Mutating a helical minibinder against a bacterial DUF3006 protein

The starting design is a three-helix, 63-residue minibinder set against a bacterial DUF3006 domain-containing protein. Its first helix lies along a target helix and an acidic loop, while its third helix and tail follow that loop into a strand. All structures and binding effects here are model predictions and should not be taken as experimental results.

Target: MSEHEFEVWVVDSVGDGIAVLVEEGDEELPSLIEMSADLLGSVAIEGAVLVVPLGEIGEPLWDKAKRNLDREQALKAEAERMLDRLQKRDPGGDIAL

Starting binder: SFMEDLRQARKAFQRAGGSIDELLRKLRPILSPGNMEIARRYLDKVAAAMEEKYPGHYRALAQ

Co-folded model of the target and the binder:
Amino acid sequence: MSEHEFEVWVVDSVGDGIAVLVEEGDEELPSLIEMSADLLGSVAIEGAVLVVPLGEIGEPLWDKAKRNLDREQALKAEAERMLDRLQKRDPGGDIAL
Amino acid sequence: SFMEDLRQARKAFQRAGGSIDELLRKLRPILSPGNMEIARRYLDKVAAAMEEKYPGHYRALAQ
Repeated sequence: MSEHEFEVWVVDSVGDGIAVLVEEGDEELPSLIEMSADLLGSVAIEGAVLVVPLGEIGEPLWDKAKRNLDREQALKAEAERMLDRLQKRDPGGDIAL
Repeated sequence: SFMEDLRQARKAFQRAGGSIDELLRKLRPILSPGNMEIARRYLDKVAAAMEEKYPGHYRALAQ
């Protein structure tokens, strides 16, 4: 488990050589950036969760970004859990056959 | 509360790479009409705020 400074970004989309990344965080609205898909290389995959180390002045080191599959699965599982919670709270979301 | 659960679901869904439009489609079969209206109003506000902050990335989809 890393306790070094790093950022977590999700590859939201990849198209026309452009990757759109959304930063994971607790803020009300996520941070979003665009960059060249070539900079990310093989990790420029829609839905990929990237752990991006920070440099000495706090800058993200995109060439050292690594895909974290465990975190991808965890985020998907959490999203499914939250949807299930909403369904169980709402009487209109009754048993499916 | 429902609003807290909705907010957390939206955050979790976006963190997993999901779009707000996709979330609306997934909520429609599981929420009551009243809660669906509440959810739509909330998610429309989130989409509008994202479009204001990041023009061109959260444009309203054709209805």

The first design carries the binder mutations L27I and Y58I. Leu27 grazes target Leu83 and Leu86, and Tyr58 rests on target Leu32. The modelled interaction is about the same, so the start is retained. Ile27 remains marginal and Ile58 finds no steady partner, suggesting that the tyrosine's contact is dispensable.

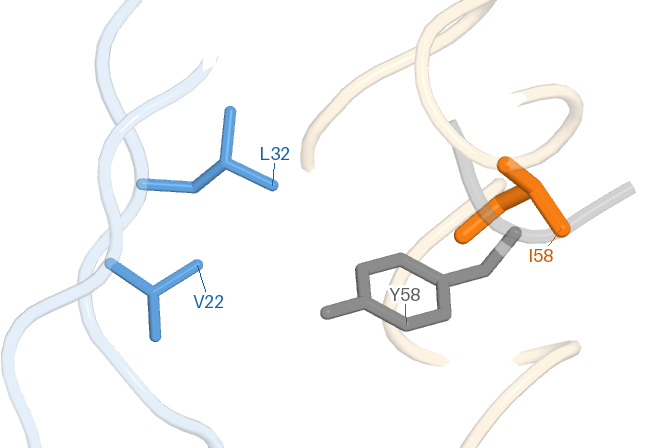
Y58I near target Val22 and Leu32, with the old side chain gray, the new one orange and target residues blue. In every panel, a dashed line is a polar contact in that particular model; some don't hold up in repeat predictions, and the text doesn't count them.

Next come A49H and H57K. Ala49 touches target Leu29, and His57 hydrogen-bonds to target Glu34. Little change in binding is expected, and neither is kept. His49 still meets that leucine, while Lys57 forms a salt bridge with the glutamate, perhaps an even trade.

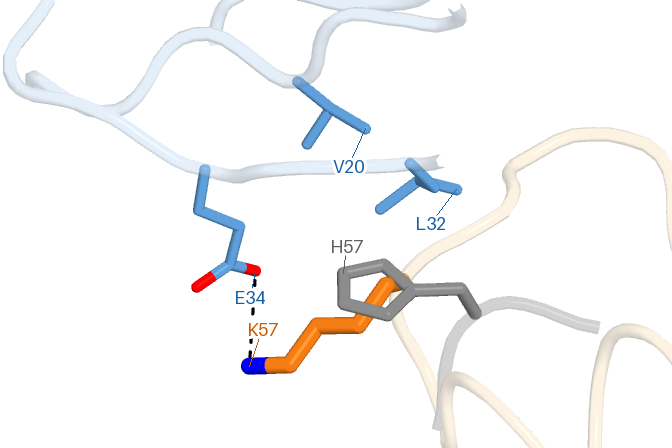
H57K with target Val20, Leu32 and Glu34.

D5N and R15P alter the first helix, where Asp5 pairs with target Arg85 and Arg89, and Arg15 with target Asp26. The modelled interaction gets much weaker. No reliable pose emerges, but removing both charges and putting proline in a helix are plausible causes.

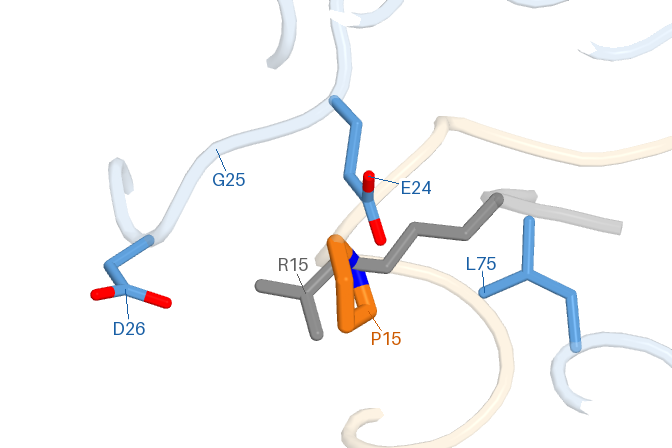
R15P laid onto the earlier pose, with target Glu24, Gly25, Asp26 and Leu75.

P29V changes a residue with no steady target contact, and Y54H one that hydrogen-bonds to the backbone of target Pro30 and Leu32. The pair is expected to help, making this the best design so far. His54 keeps both bonds and Val29 stays unengaged, so the contacts don't explain the gain.

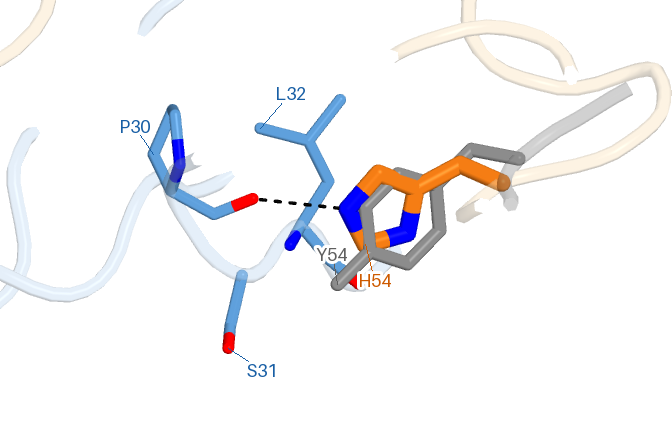
Y54H with target Pro30, Ser31 and Leu32.

On that base come N35K and M50V. Asn35 hydrogen-bonds to target Asp90, and Met50 lies against target Leu29, Pro30 and Leu32. These mutations are expected to hurt badly. The binder cannot be placed with confidence, though a shorter, branched valine may cover the nonpolar patch poorly.

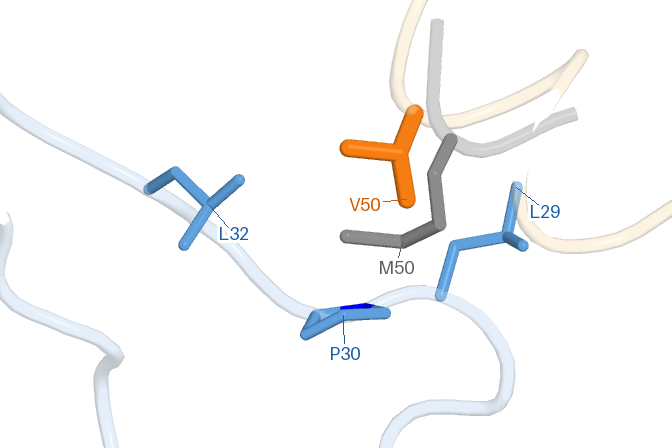
M50V with target Leu29, Pro30 and Leu32.

K53R and H54M replace two neighbours that bond to the target backbone, with Lys53 also pairing with target Glu27. The modelled interaction weakens. Arg53 bonds to the backbone of target Pro30, while Met54 only leans on target Val20 and Leu32. Losing the histidine's hydrogen bonds may be part of the cost.

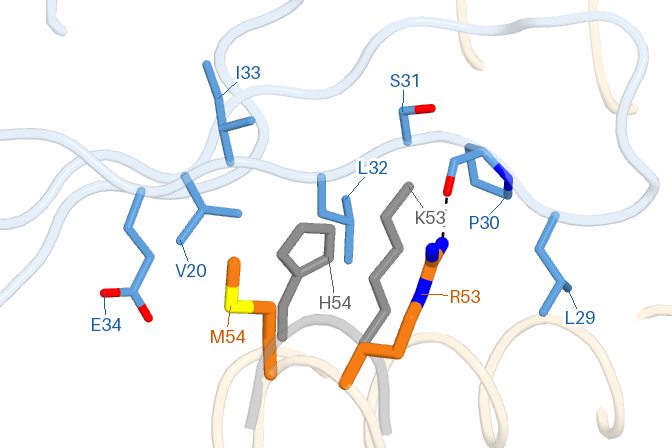
H54M and K53R, with the old binder laid onto the new pose near target Val20, Leu29, Pro30 and Leu32.

G18K and L61F sit in binder loops, where Gly18 brushes target Asp12 and Leu61 has no regular partner. The modelled interaction gets stronger, and both carry forward. Lys18 only skims target Lys76, and Phe61 makes no lasting contact. The benefit may be indirect, since binder Ala16 and His57 gain packing.

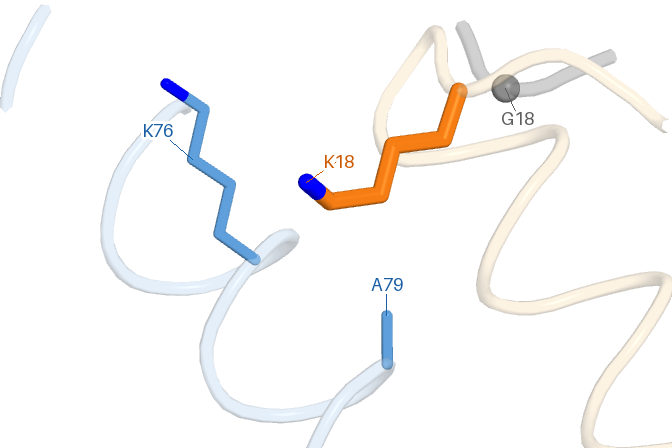
G18K with target Lys76 and Ala79.

A16S is then paired with H57K. Ala16 nestles against target Leu75 and Lys76, and His57 against target Leu32 and Glu34. This is expected to hurt considerably. Both replacements keep those neighbours, leaving the cause unclear. Since an earlier design tolerated H57K, suspicion falls on serine, which is more polar and less helix-friendly than alanine.

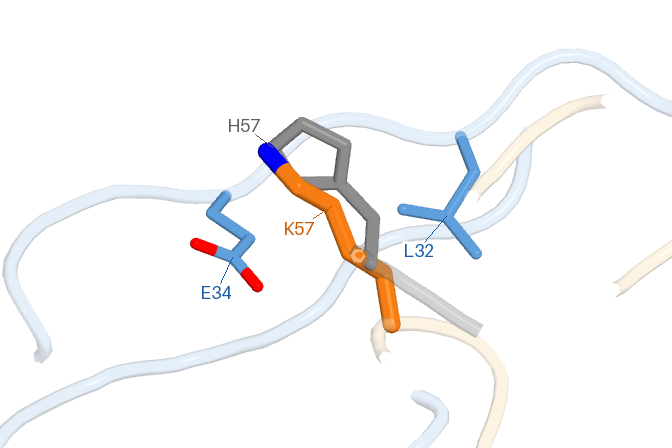
H57K with target Leu32 and Glu34.

Q8E and K45E add negative charge where Gln8 lightly touches target Met82 and Lys45 has no steady contact. They are expected to help, and join the best design so far. Glu8 sits near the like-charged target Asp26 and Glu45 gains no partner, so neither explains the result directly. New packing of binder Lys11 against target Glu28 may contribute.

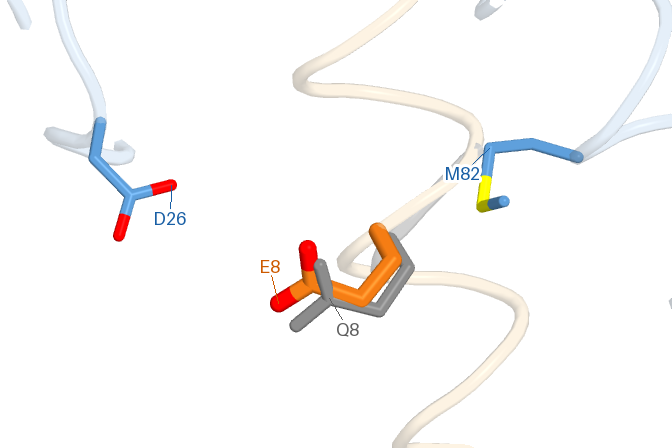
Q8E with target Asp26 and Met82.

K11R and R15L face the acidic loop, where Lys11 pairs with target Asp26 and Arg15 with target Glu24. The modelled interaction becomes far weaker. Arg11 bonds to the backbone of target Gly25, and Leu15 still touches target Glu24 and Leu75, but both salt bridges are gone, which probably matters.

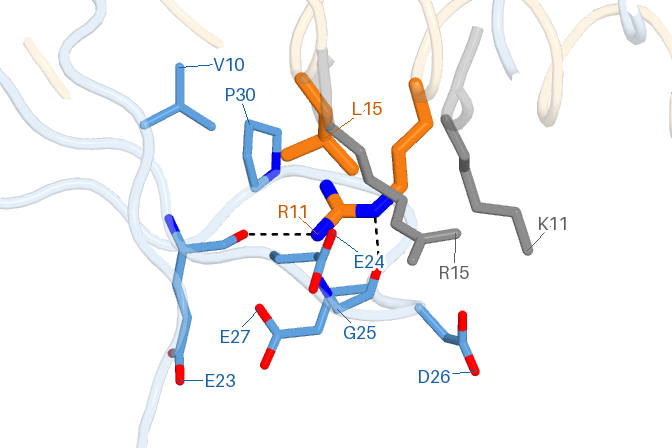
R15L and K11R with target Glu24, Gly25, Asp26 and their neighbours.

D5E and A49V enlarge two side chains. Asp5 bridges target Arg85 and Arg89, and Ala49 meets target Leu29. The combination is expected to hurt. Glu5 keeps the salt bridges but stops packing against those arginines, and Val49 keeps its contact. Binder Ala9 and Met50 lose some packing, so the extra bulk may disturb the fit.

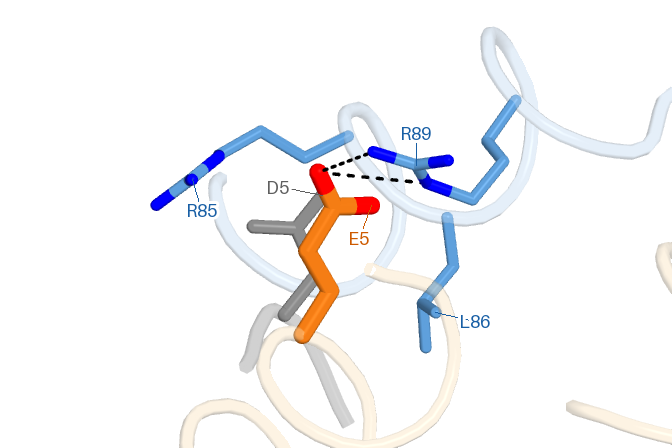
D5E with target Arg85, Leu86 and Arg89.

R15K and H57Y follow. Arg15 lies along target Glu24, Gly25 and Leu75, and His57 rests on target Glu34. The modelled interaction weakens sharply. Tyr57 keeps its contact, but Lys15 pairs with target Asp26 instead of Glu24, and binder Lys11 loses its salt bridge. The two lysines may be competing for one partner.

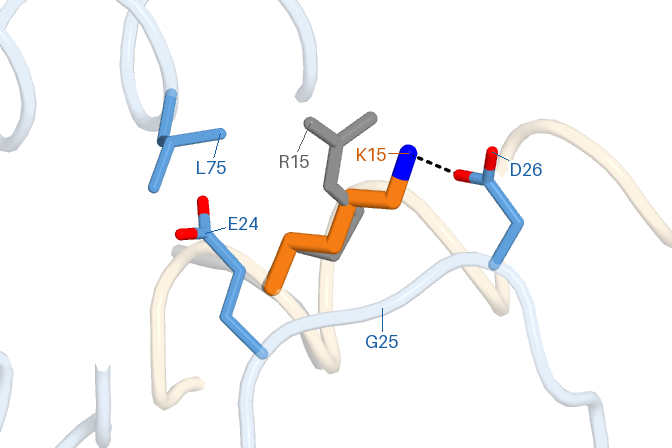
R15K with target Glu24, Gly25, Asp26 and Leu75.

Another design combines S1D and H54L. Ser1 grazes target Arg89, while His54 bonds to the backbone of target Pro30. The result is a weaker modelled interaction. Asp1 stays peripheral, and Leu54 touches target Val20, Leu32 and Glu34. As with methionine, nonpolar packing seems a poor substitute for the hydrogen bond.

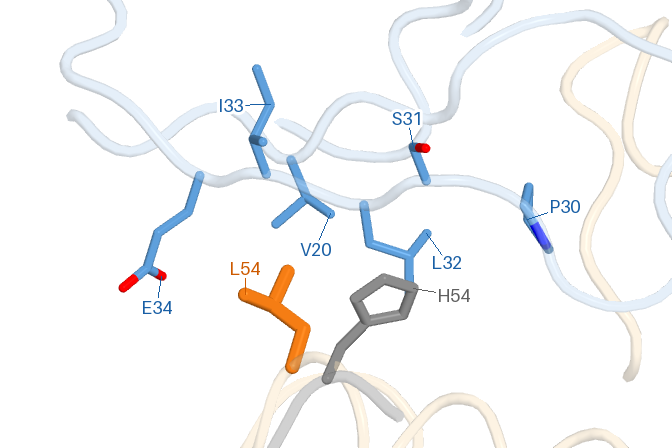
H54L with target Val20, Pro30, Leu32 and Glu34.

L27Y comes with H57K. Leu27 just reaches target Leu83 and Leu86, and His57 contacts target Glu34. Together they are expected to hurt greatly. Tyr27 now presses on both leucines and Lys57 adds target Leu32, so the contacts offer no explanation. The larger ring might strain the binder's own fold.

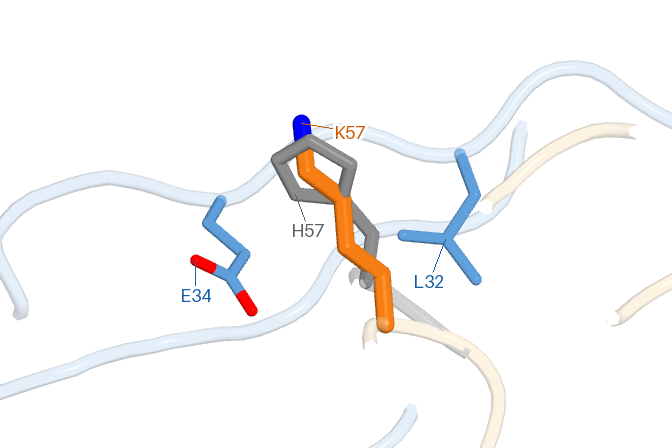
H57K beside target Leu32 and Glu34.

A9I and K26A face the target helix, with Ala9 on its Met82 and Leu86, and Lys26 on its Leu83. The modelled interaction gets weaker. Both new residues touch target Leu83, but binder Asp5 and Ala12 lose packing. Isoleucine may wedge the helices apart.

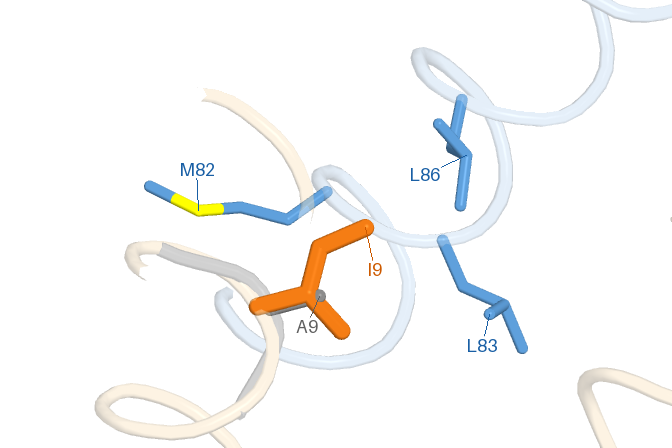
A9I with target Met82, Leu83 and Leu86.

R15K is next combined with M50Y. Arg15 pairs with target Glu24, and Met50 covers target Leu29 and Pro30. Expected binding suffers heavily. Tyr50 retains both contacts, while Lys15 again takes target Asp26 as binder Lys11 loses it. That supports the competition idea, although the tyrosine may share the blame.

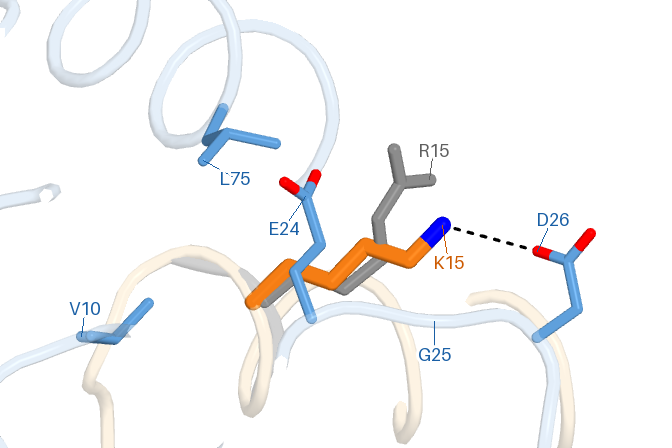
R15K with target Val10, Glu24, Gly25, Asp26 and Leu75.

For I30A and K53Y, the original Ile30 sits against target Leu83 and Gln87, and Lys53 bonds to the backbone of target Leu29. The mutations are expected to hurt. Ala30 reaches only the glutamine, and Tyr53 merely brushes target Leu29. Binder His54 also loses its backbone bond, and any of these losses could contribute.

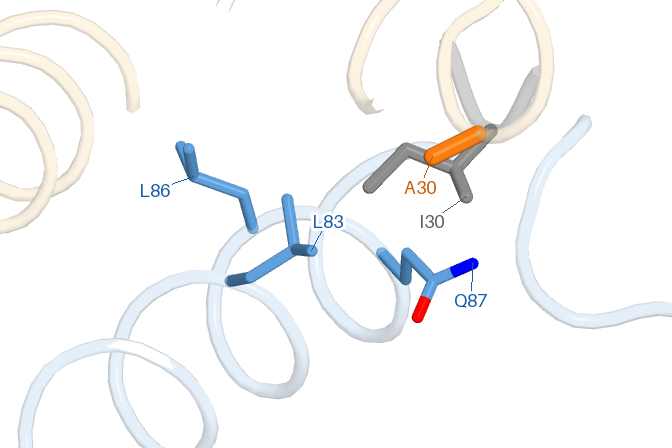
I30A with target Leu83, Leu86 and Gln87.

R7G and M50R replace an arginine that skims target Glu28 and the methionine on target Leu29 and Pro30. The modelled interaction is weaker. Gly7 has no steady contact, and Arg50 holds only the leucine. Glycine may loosen the helix, and a charge probably suits the nonpolar patch poorly.

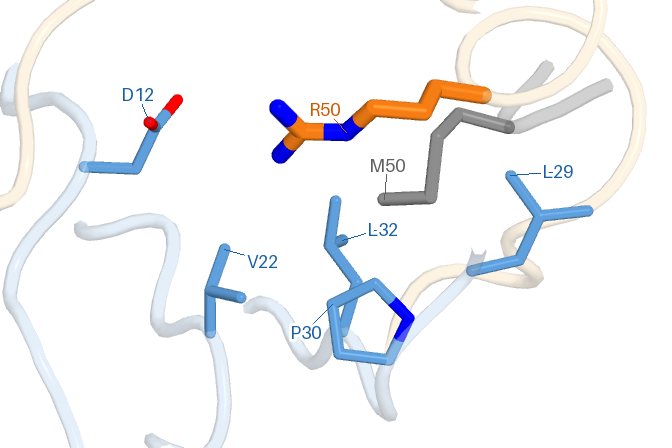
M50R with target Asp12, Val22, Leu29, Pro30 and Leu32.

The best design overall carries Q8E, G18K, P29V, K45E, Y54H and L61F. Its modelled interaction is far stronger than the starting one, and its interface is predicted with confidence.

Final binder: SFMEDLREARKAFQRAGKSIDELLRKLRVILSPGNMEIARRYLDEVAAAMEEKHPGHYRAFAQ

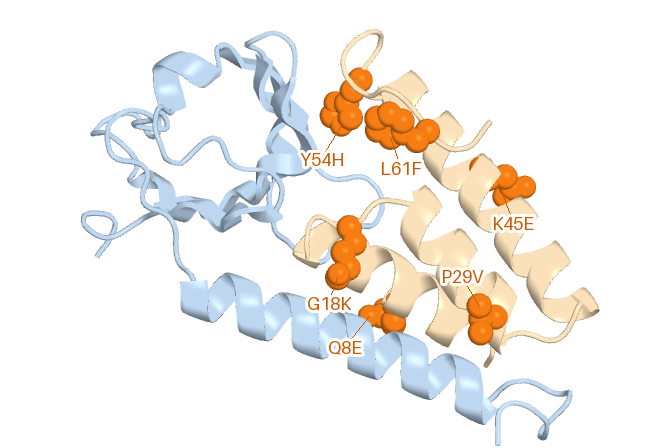
The final complex, with the target pale blue, the binder pale orange and side chains that differ from the start as orange spheres.

Because mutations come in pairs, lessons about single positions are inferences, and the retained ones mostly lie at the edge of the interface or outside it. Along the target helix, the predictions favor small alanines at binder positions 9, 12 and 16, flanked by the hydrophobic Phe2, Leu6, Phe13 and Ile30. They also favor charges with the proper reach: binder Asp5 for target Arg85 and Arg89, binder Lys11 for target Asp26, and binder Arg15 for target Glu24.

Elsewhere, the favored binder has a flexible, nonpolar Met50 over target Leu29 and Pro30, with Lys53 and a hydrogen-bonding ring at position 54 holding the target backbone. Binder Ser32 and Tyr42 add hydrogen bonds to target Asp90 and Glu28, respectively. The predictions argue against replacing binder Arg15 even with lysine, adding bulk at position 9, making position 54 purely nonpolar, or putting proline or glycine in the first helix.